Substitutions in a minibinder against a Marinospirillum DUF1289 protein

The target was a DUF1289 domain-containing protein from Marinospirillum.

Target sequence: MNAGHYKPLACKMLAANCLAEILFMKSPCVGFCSTTFGDPVCRGCKRTTDEVDRWNRMSPAQQNQVWKRLWRNAETLVKDYVLITDQALLRKQLKRFGVRHHPRAPAEAWVIDLLRAGSEKIDSLEAYGLKKTAKAQHLSPAALYNQLNQRLIQACSP

Starting binder sequence: QSFIKEIRKRIWKVKKSEVDRRVRHFLSQDHFGSYEAYLIQKELLKEMFKKNGLSKEFEKAMKKF

Predicted starting complex, target first:
Amino acid sequence: MNAGHYKPLACKMLAANCLAEILFMKSPCVGFCSTTFGDPVCRGCKRTTDEVDRWNRMSPAQQNQVWKRLWRNAETLVKDYVLITDQALLRKQLKRFGVRHHPRAPAEAWVIDLLRAGSEKIDSLEAYGLKKTAKAQHLSPAALYNQLNQRLIQACSP
Amino acid sequence: QSFIKEIRKRIWKVKKSEVDRRVRHFLSQDHFGSYEAYLIQKELLKEMFKKNGLSKEFEKAMKKF
């Protein structure tokens, strides 16, 4: 891993992620919301426009139902692309590089967080406790994420 | 950056009647708890309304909500 290449980004990511964690991860928002610009499902967090609009008026139970749906979709779709071979290593690397992740989420959701933050810069998924599935062997991490993300968006479309 | 480029490429048609709703939706978000994220998205939204001749409506709505 080229730690020097990530140092300025990791410092900014760590600071931003620390602030978000201090603020108790108020929502699934990841910093850019395409529902603002007319998308029916956010390309970042995968909430629908209605879910984004109503989030602050939802009860904790209602917010949890949204989290659970996002996590079920991650569990279903990530497995088509990525085998999680060492969950503890994945979590350690997320913390090391300051990648924001929900601590109670399944590891598949953490894979999405990692790939969103770093898929264009990741040389080896094995360094993160991950391995491509046979289906995904031909995809770079960036191409893998782009394809996975499209499917996550489609799974949330009404 | 990729997100910003993608949004700027869109053919953006927004009616005057939609301005308040879109601004309210934008302002309802937590923006990752980040003022920088808020500002970046605000400028992008401002640019999109400007392309539709709705700059005054955008600024009015931003003050209203």
């Amino acid at each position: 891993m080229n730690a020097g290449h990530y140092k300025p980004l990791a410092c900014k990511m760590l600071a931003a992620n620390c602030l978000a964690e201090i603020l108790f991860m108020k929502s699934p928002c990841v910093g850019f919301c395409s529902t603002t610009f007319g998308d029916p499902v956010c390309r970042g967090c995968k909430r629908t426009t209605d879910e984004v609009d109503r989030w602050n008026r939802m009860s904790p139970a209602q917010q949890n139902q949204v989290w659970k749906r996002l996590w079920r979709n991650a569990e279903t779709l990530v497995k088509d692309y990525v085998l999680i071979t060492d969950q503890a290593l994945l979590r350690k690397q997320l913390k090391r590089f300051g990648v924001r992740h929900h601590p109670r989420a399944p590891a598949e959701a953490w894979v999405i967080d990692l790939l969103r933050a770093g898929s264009e810069k990741i040389d080896s998924l094995e360094a993160y406790g991950l391995k491509k599935t046979a289906k995904a062997q031909h995809l770079s991490p960036a191409a893998l994420y782009n394809q996975l993300n499209q499917r996550l968006i489609q799974a949330c479309s009404p | 950056q990729s997100f910003i480029k993608e949004i700027r490429k869109r053919i953006w048609k927004v009616k005057k009647s939609e301005v308040d709703r879109r601004v309210r939706h934008f302002l309802s978000q937590d923006h990752f708890g980040s003022y920088e994220a808020y500002l970046i998205q605000k400028e992008l939204l401002k640019e999109m309304f400007k392309k539709n001749g709705l700059s005054k409506e955008f600024e009015k709505a931003m003050k209203k909500f």

All structures and binding outcomes described here were computed, and none was measured.

(1) The first trial introduced S28N, A37L and Q41L into the starting binder. S28, in helix 2, had made a backbone hydrogen bond with target N56. In helix 3, A37 had rested on target G31, while Q41 had contacted target F32 and hydrogen-bonded to the backbone of target G31 and C33. The result was a large predicted loss, and the starting design remained the incumbent. The variant could not be placed reliably on the target. Leucine cannot make the side-chain hydrogen bonds of glutamine and may have been too bulky at binder position 37, but the three effects were not separated.

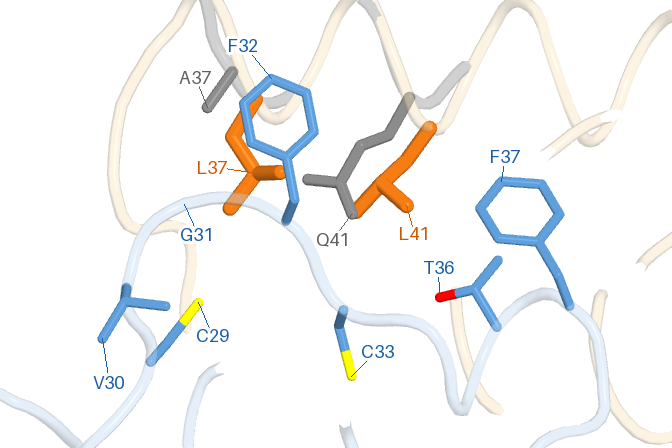
Binder Q41L and A37L, laid onto the earlier pose near target G31, F32 and C33, with old side chains in gray, new ones in orange and target residues in blue. Dashes in these pictures mark polar contacts in a single prediction; a bond that most other predictions lack is treated as absent in the text.

(2) E6Q, R10H and Q29M were tried together. Binder E6, in helix 1, had formed a salt bridge with target R43. Loop residue R10 had paired with target D39 and hydrogen-bonded to the backbone of target F37, despite lying near the like charge of target R43. Q29, in the next loop, had hydrogen-bonded to target T36 and touched target C33 and V52. Computed binding went down. M29 kept the nonpolar contacts without the hydrogen bond, and both salt bridges disappeared. The binder shifted, bringing its W12 against target D39 and letting its R22 and S28 hydrogen-bond to the target's F37 backbone and D53, respectively. These additions apparently did not make up for the lost polar interactions.

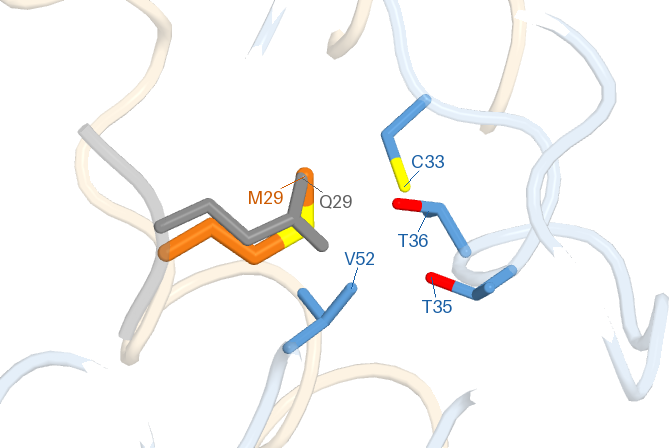
Binder Q29M beside target C33, T35, T36 and V52.

(3) This trial combined R10D with W12I in the same loop and R22I in helix 2. Binder R10 had engaged target D39 and F37, whereas W12 had only grazed target F37, and R22 target T36 through G38. The set was predicted to destabilize the complex greatly, and no dependable binding geometry emerged. An aspartate facing target D39 would replace attraction with repulsion, which plausibly contributed.

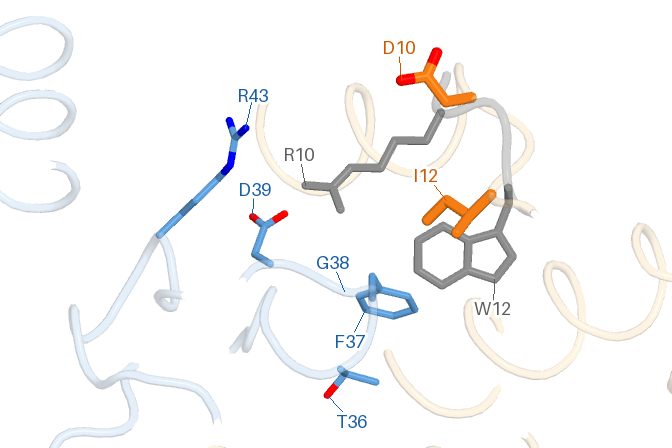
Binder R10D and W12I, superposed on the earlier pose near target F37, D39 and R43.

(4) The binder loops received R10Y and F32W. R10 had supplied the salt bridge to target D39, and binder F32 had lain against target C29, V30, G31 and R100. The variant was far inferior by the score. In an altered pose, Y10 had no persistent partner, W32 exchanged target R100 for target F32, and binder I7 also reached target F32. Losing the arginine's charge and hydrogen bond was a likely cause, although the larger ring at binder position 32 may have added to it.

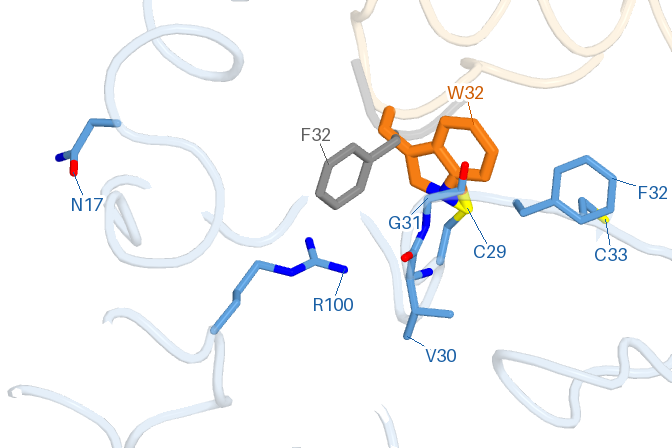
Binder F32W with target C29, V30, G31, F32 and R100.

(5) R22Y, A37F and L45W placed aromatic rings on binder helices 2 and 3. R22 had been at the margin of the interface, A37 had contacted target G31, and L45 had met target T36 and F37. Computed binding fell sharply. With no trustworthy pose, new contacts could not be assigned. One possibility is that the rings needed more room than the closely apposed surfaces allowed.

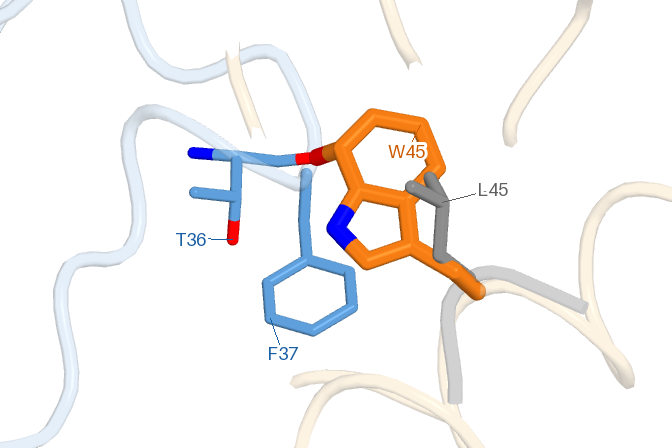
Binder L45W next to target T36 and F37.

(6) The substitutions were F32K, Q41S and L44I. Binder F32 had covered target C29 through G31 and R100, Q41 had bonded to the target backbone at G31 and C33, and L44, in helix 3, had touched target F37. A predicted loss followed. The pose moved, with K32 retaining most of the old partners and I44 still on target F37, but S41 only brushed target F32 and F37. Serine was probably too short to span this gap, though its effect was not isolated.

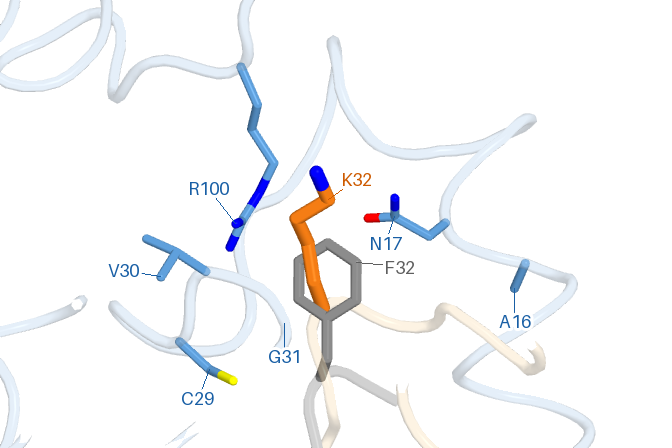
Binder F32K near target C29, V30, G31 and R100.

(7) Binder helix 3 was altered by Q41M and M48K. Q41 had contacted target F32 in addition to bonding to the target backbone, while M48 had scarcely reached target F37. Computed binding went up, and the variant became the incumbent. After a shift in pose, M41 nestled against target F32, C33, T36 and F37, and K48 lay against target F37. A long, flexible, nonpolar side chain at binder position 41 may have suited this aromatic patch well enough to outweigh the lost hydrogen bonds. The hydrocarbon stem of lysine can also rest on a ring, so either substitution could have contributed.

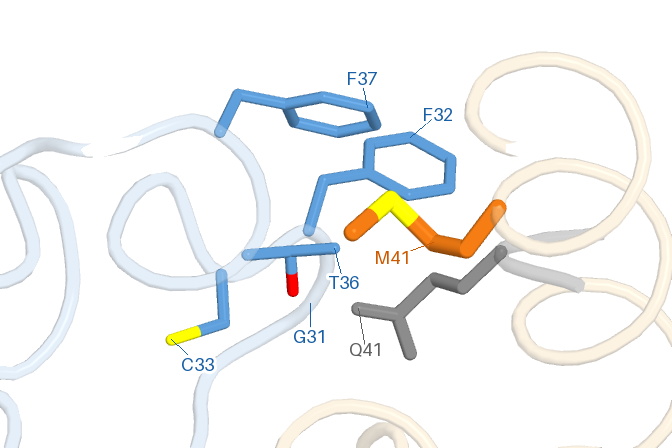
Binder Q41M among target G31, F32, C33, T36 and F37.

(8) K9G, F32G and A37N were applied to the new incumbent. Binder K9, in helix 1, had lacked a steady partner, and binder F32 still lay on target C29, V30, G31 and R100. A37 now made only glancing contact with target F32. The combination was predicted to stabilize the complex and was carried forward. N37 sat more closely on target F32, G9 made no lasting contact, and G32 gave up most of the ring's packing. The contacts did not readily explain the gain. Glycine may have allowed a more favorable backbone conformation, and the aromatic ring at binder position 32 was evidently dispensable in this setting.

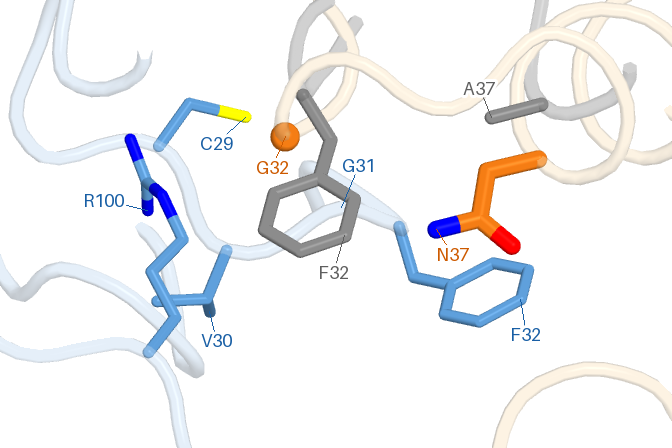
Binder F32G and A37N with target C29 through F32 and R100.

(9) S28A and N37V changed binder residues that had, respectively, made a backbone hydrogen bond with target N56 and contacted target F32. The predicted loss was large, and the binder's placement became uncertain. A backbone bond need not depend on the side chain, so the cause was unclear. The serine hydroxyl may have supported the end of helix 2, or the branched valine may have fitted helix 3 poorly.

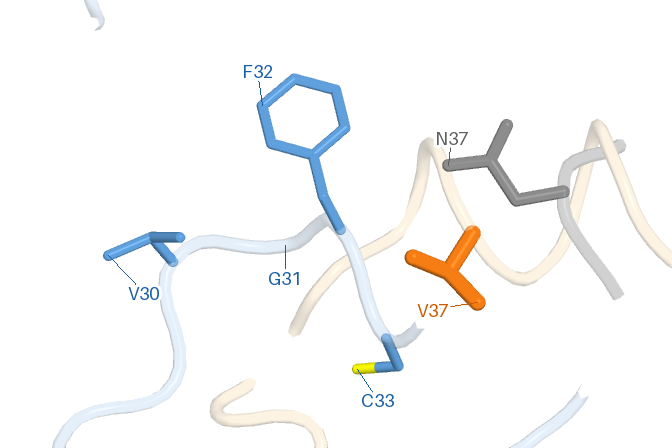
Binder N37V beside target V30, G31, F32 and C33.

(10) The trial comprised E6H, N37F and K48H. Binder E6 had paired with target R43, N37 had touched target F32, and K48 had touched target F37. By the score, this design was far inferior to the incumbent. H6 contacted target R43 and hydrogen-bonded to target D39, and the other two new residues kept their predecessors' partners. Binder W12 gained contact with target G38 and D39, but binder R10 lost its hydrogen bond to the target F37 backbone. Disruption of this polar network, including the salt bridge to target R43, may have outweighed the added contacts.

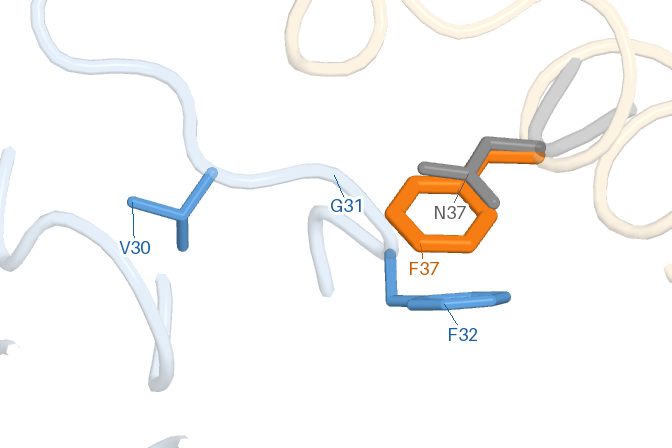
Binder N37F near target V30, G31 and F32, with the old binder laid onto the new pose.

(11) R10N was paired with H25Q. Binder R10 had held target D39 and the backbone of target F37. H25, in helix 2, had hydrogen-bonded to target T35 and lain against target T35, V52 and D53. Computed binding went down steeply. In the shifted complex, Q25 hydrogen-bonded to target T35, T36 and D53, and binder R22 to the backbone of target T36, while N10 merely skimmed target R43. New hydrogen bonds must compete with water, and these probably could not replace the arginine's interactions and the packing of the histidine ring.

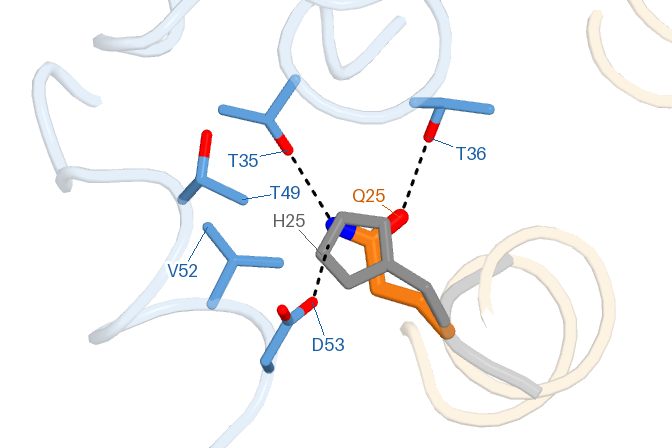
Binder H25Q with target T35, T36, T49, V52 and D53.

(12) Next came R10K and N37L, at binder positions that had engaged target D39 and F37 in the first case and target F32 in the second. The pair was predicted to destabilize the complex. K10 reproduced the arginine's salt bridge and hydrogen bond, and L37 stayed on target F32, but binder I40 lost its contact with that ring. Leucine may have displaced its neighbor, or lysine may have made weaker versions of the same interactions.

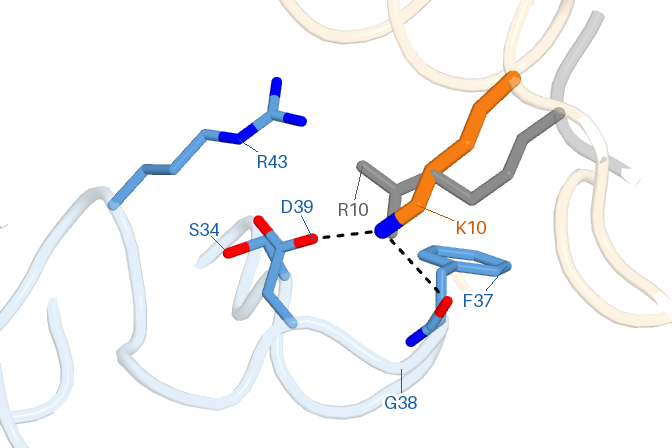
Binder R10K facing target F37, G38, D39 and R43.

(13) N37A, a return to the starting residue, was combined with F49L in helix 3. Binder N37 had rested on target F32, and F49 had made no consistent target contact. This gave a predicted gain, and the variant replaced the incumbent. A37 kept the contact with target F32, L49 remained without a partner, and binder L45 lost contact with target T36, so the contacts offered no clear explanation. Alanine favors helices and takes little space, and L49 may have adjusted the binder's internal packing, but neither was tested alone.

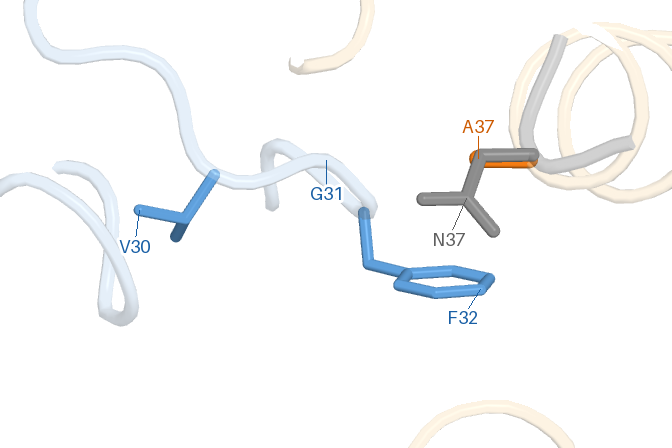
Binder N37A next to target V30, G31 and F32.

(14) That incumbent received H25Y, D30Q and K48E. Binder H25 had hydrogen-bonded to target T35 while fitting against target T49, V52 and D53. Loop residue D30 had hydrogen-bonded to target S27, and K48 had lain on target F37. A large predicted loss resulted, with no reliable arrangement of the two chains. Tyrosine may have been too big for the histidine's site, although the two charge changes could also have been responsible.

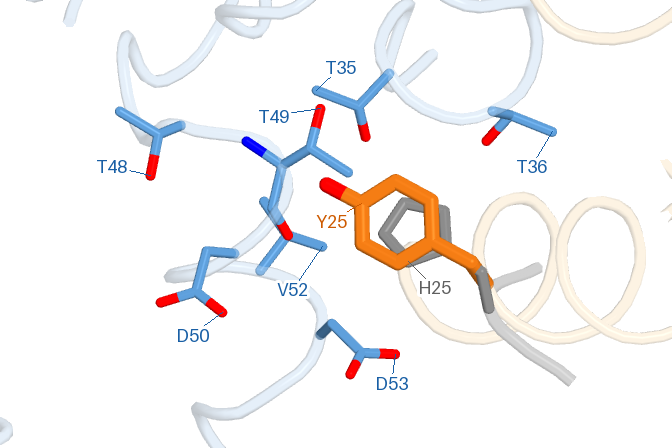
Binder H25Y, superposed on the earlier pose near target T35, T49, V52 and D53.

(15) W12V, Q29Y and H31S all lay in binder loops. By this stage W12 contacted target F37 and hydrogen-bonded to its backbone. Q29 had bonded to target T36 and touched target C33 and V52, and H31 had lightly met target C29 and G31. The substitutions were predicted to destabilize the complex severely. As the pose changed, V12 hardly reached target F37, and Y29 lay on target C29 and C33, away from its former partners T36 and V52. S31 remained peripheral, and binder A37 gained contact with target G31. The hydrogen bonds and packing lost at binder positions 12 and 29 offered a plausible explanation.

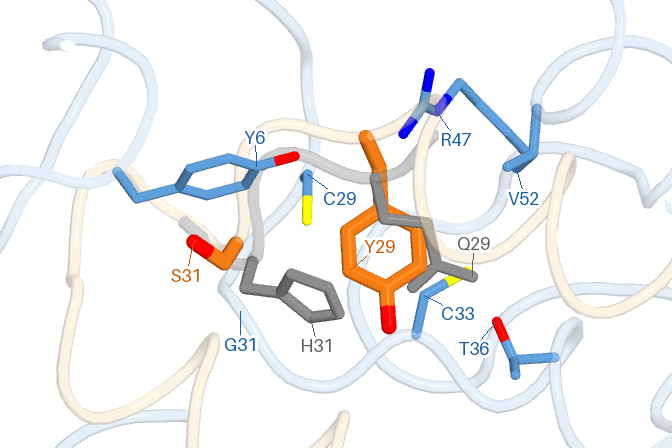
Binder Q29Y and H31S with target Y6, C29, G31, C33, T36 and V52.

(16) R10S, S28V and D30E were made together. Binder R10 had interacted with target D39 and F37, S28 with target N56, and D30 with target S27. Computed binding dropped far below that of the incumbent, and no pose could be assigned with confidence. Serine lacks the reach and charge of arginine, which probably mattered. However, every trial that replaced binder S28 also left the pose undefined, so valine may have shared responsibility.

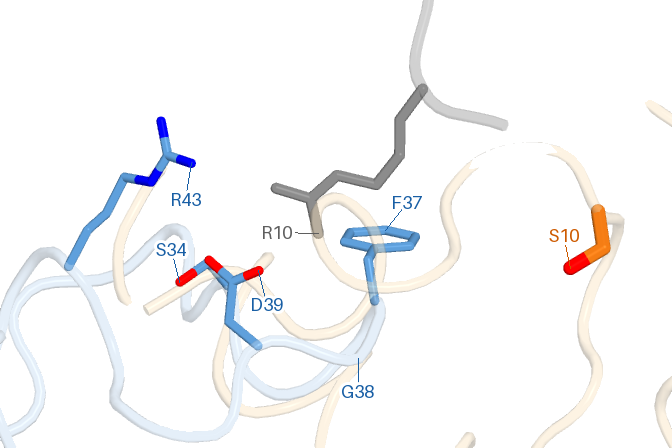
Binder R10S, laid onto the earlier pose near target F37, D39 and R43.

The best design overall came from trial 13 and was far superior to the start by the score, with a confidently predicted interface. It carried K9G, F32G, Q41M, M48K and F49L, with binder position 37 restored to alanine.

Final binder sequence: QSFIKEIRGRIWKVKKSEVDRRVRHFLSQDHGGSYEAYLIMKELLKEKLKKNGLSKEFEKAMKKF

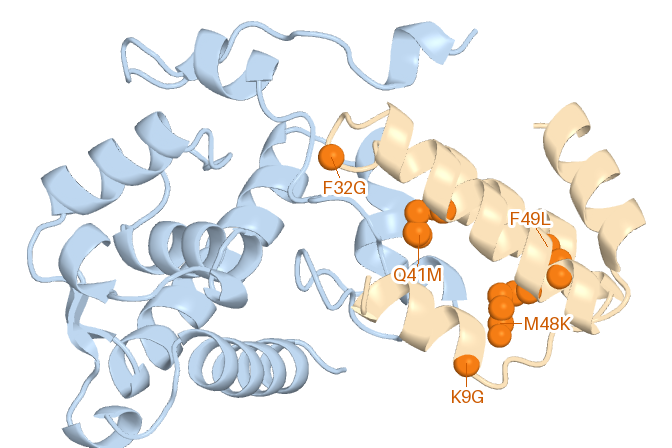
The whole final complex, with the target in pale blue, the binder in pale orange and side chains that differ from the start as orange spheres.

The predictions favored a binder that covered target F32 and F37 with nonpolar surface. Binder F3, I7, A37, I40, M41, L44, L45 and K48 provided it, with flexible methionine at position 41 reaching both rings. Alanine or asparagine at binder position 37 appeared in improved designs, whereas every variant with leucine, valine or phenylalanine there was a predicted loss. Glycine sufficed at binder position 32.

Around this patch, the predictions favored keeping the polar pairings: acidic binder E6 opposite target R43, long and basic binder R10 opposite target D39, and both R10 and W12 bonded to the backbone of target F37. They likewise favored retaining binder H25, S28, Q29 and D30 against target T35, N56, T36 and S27, respectively. The changes to avoid were replacing binder R10 or S28, shortening position 41 to serine, and putting large rings at positions 25, 29 or 45. Because every trial changed several residues, these preferences remain inferences from combinations.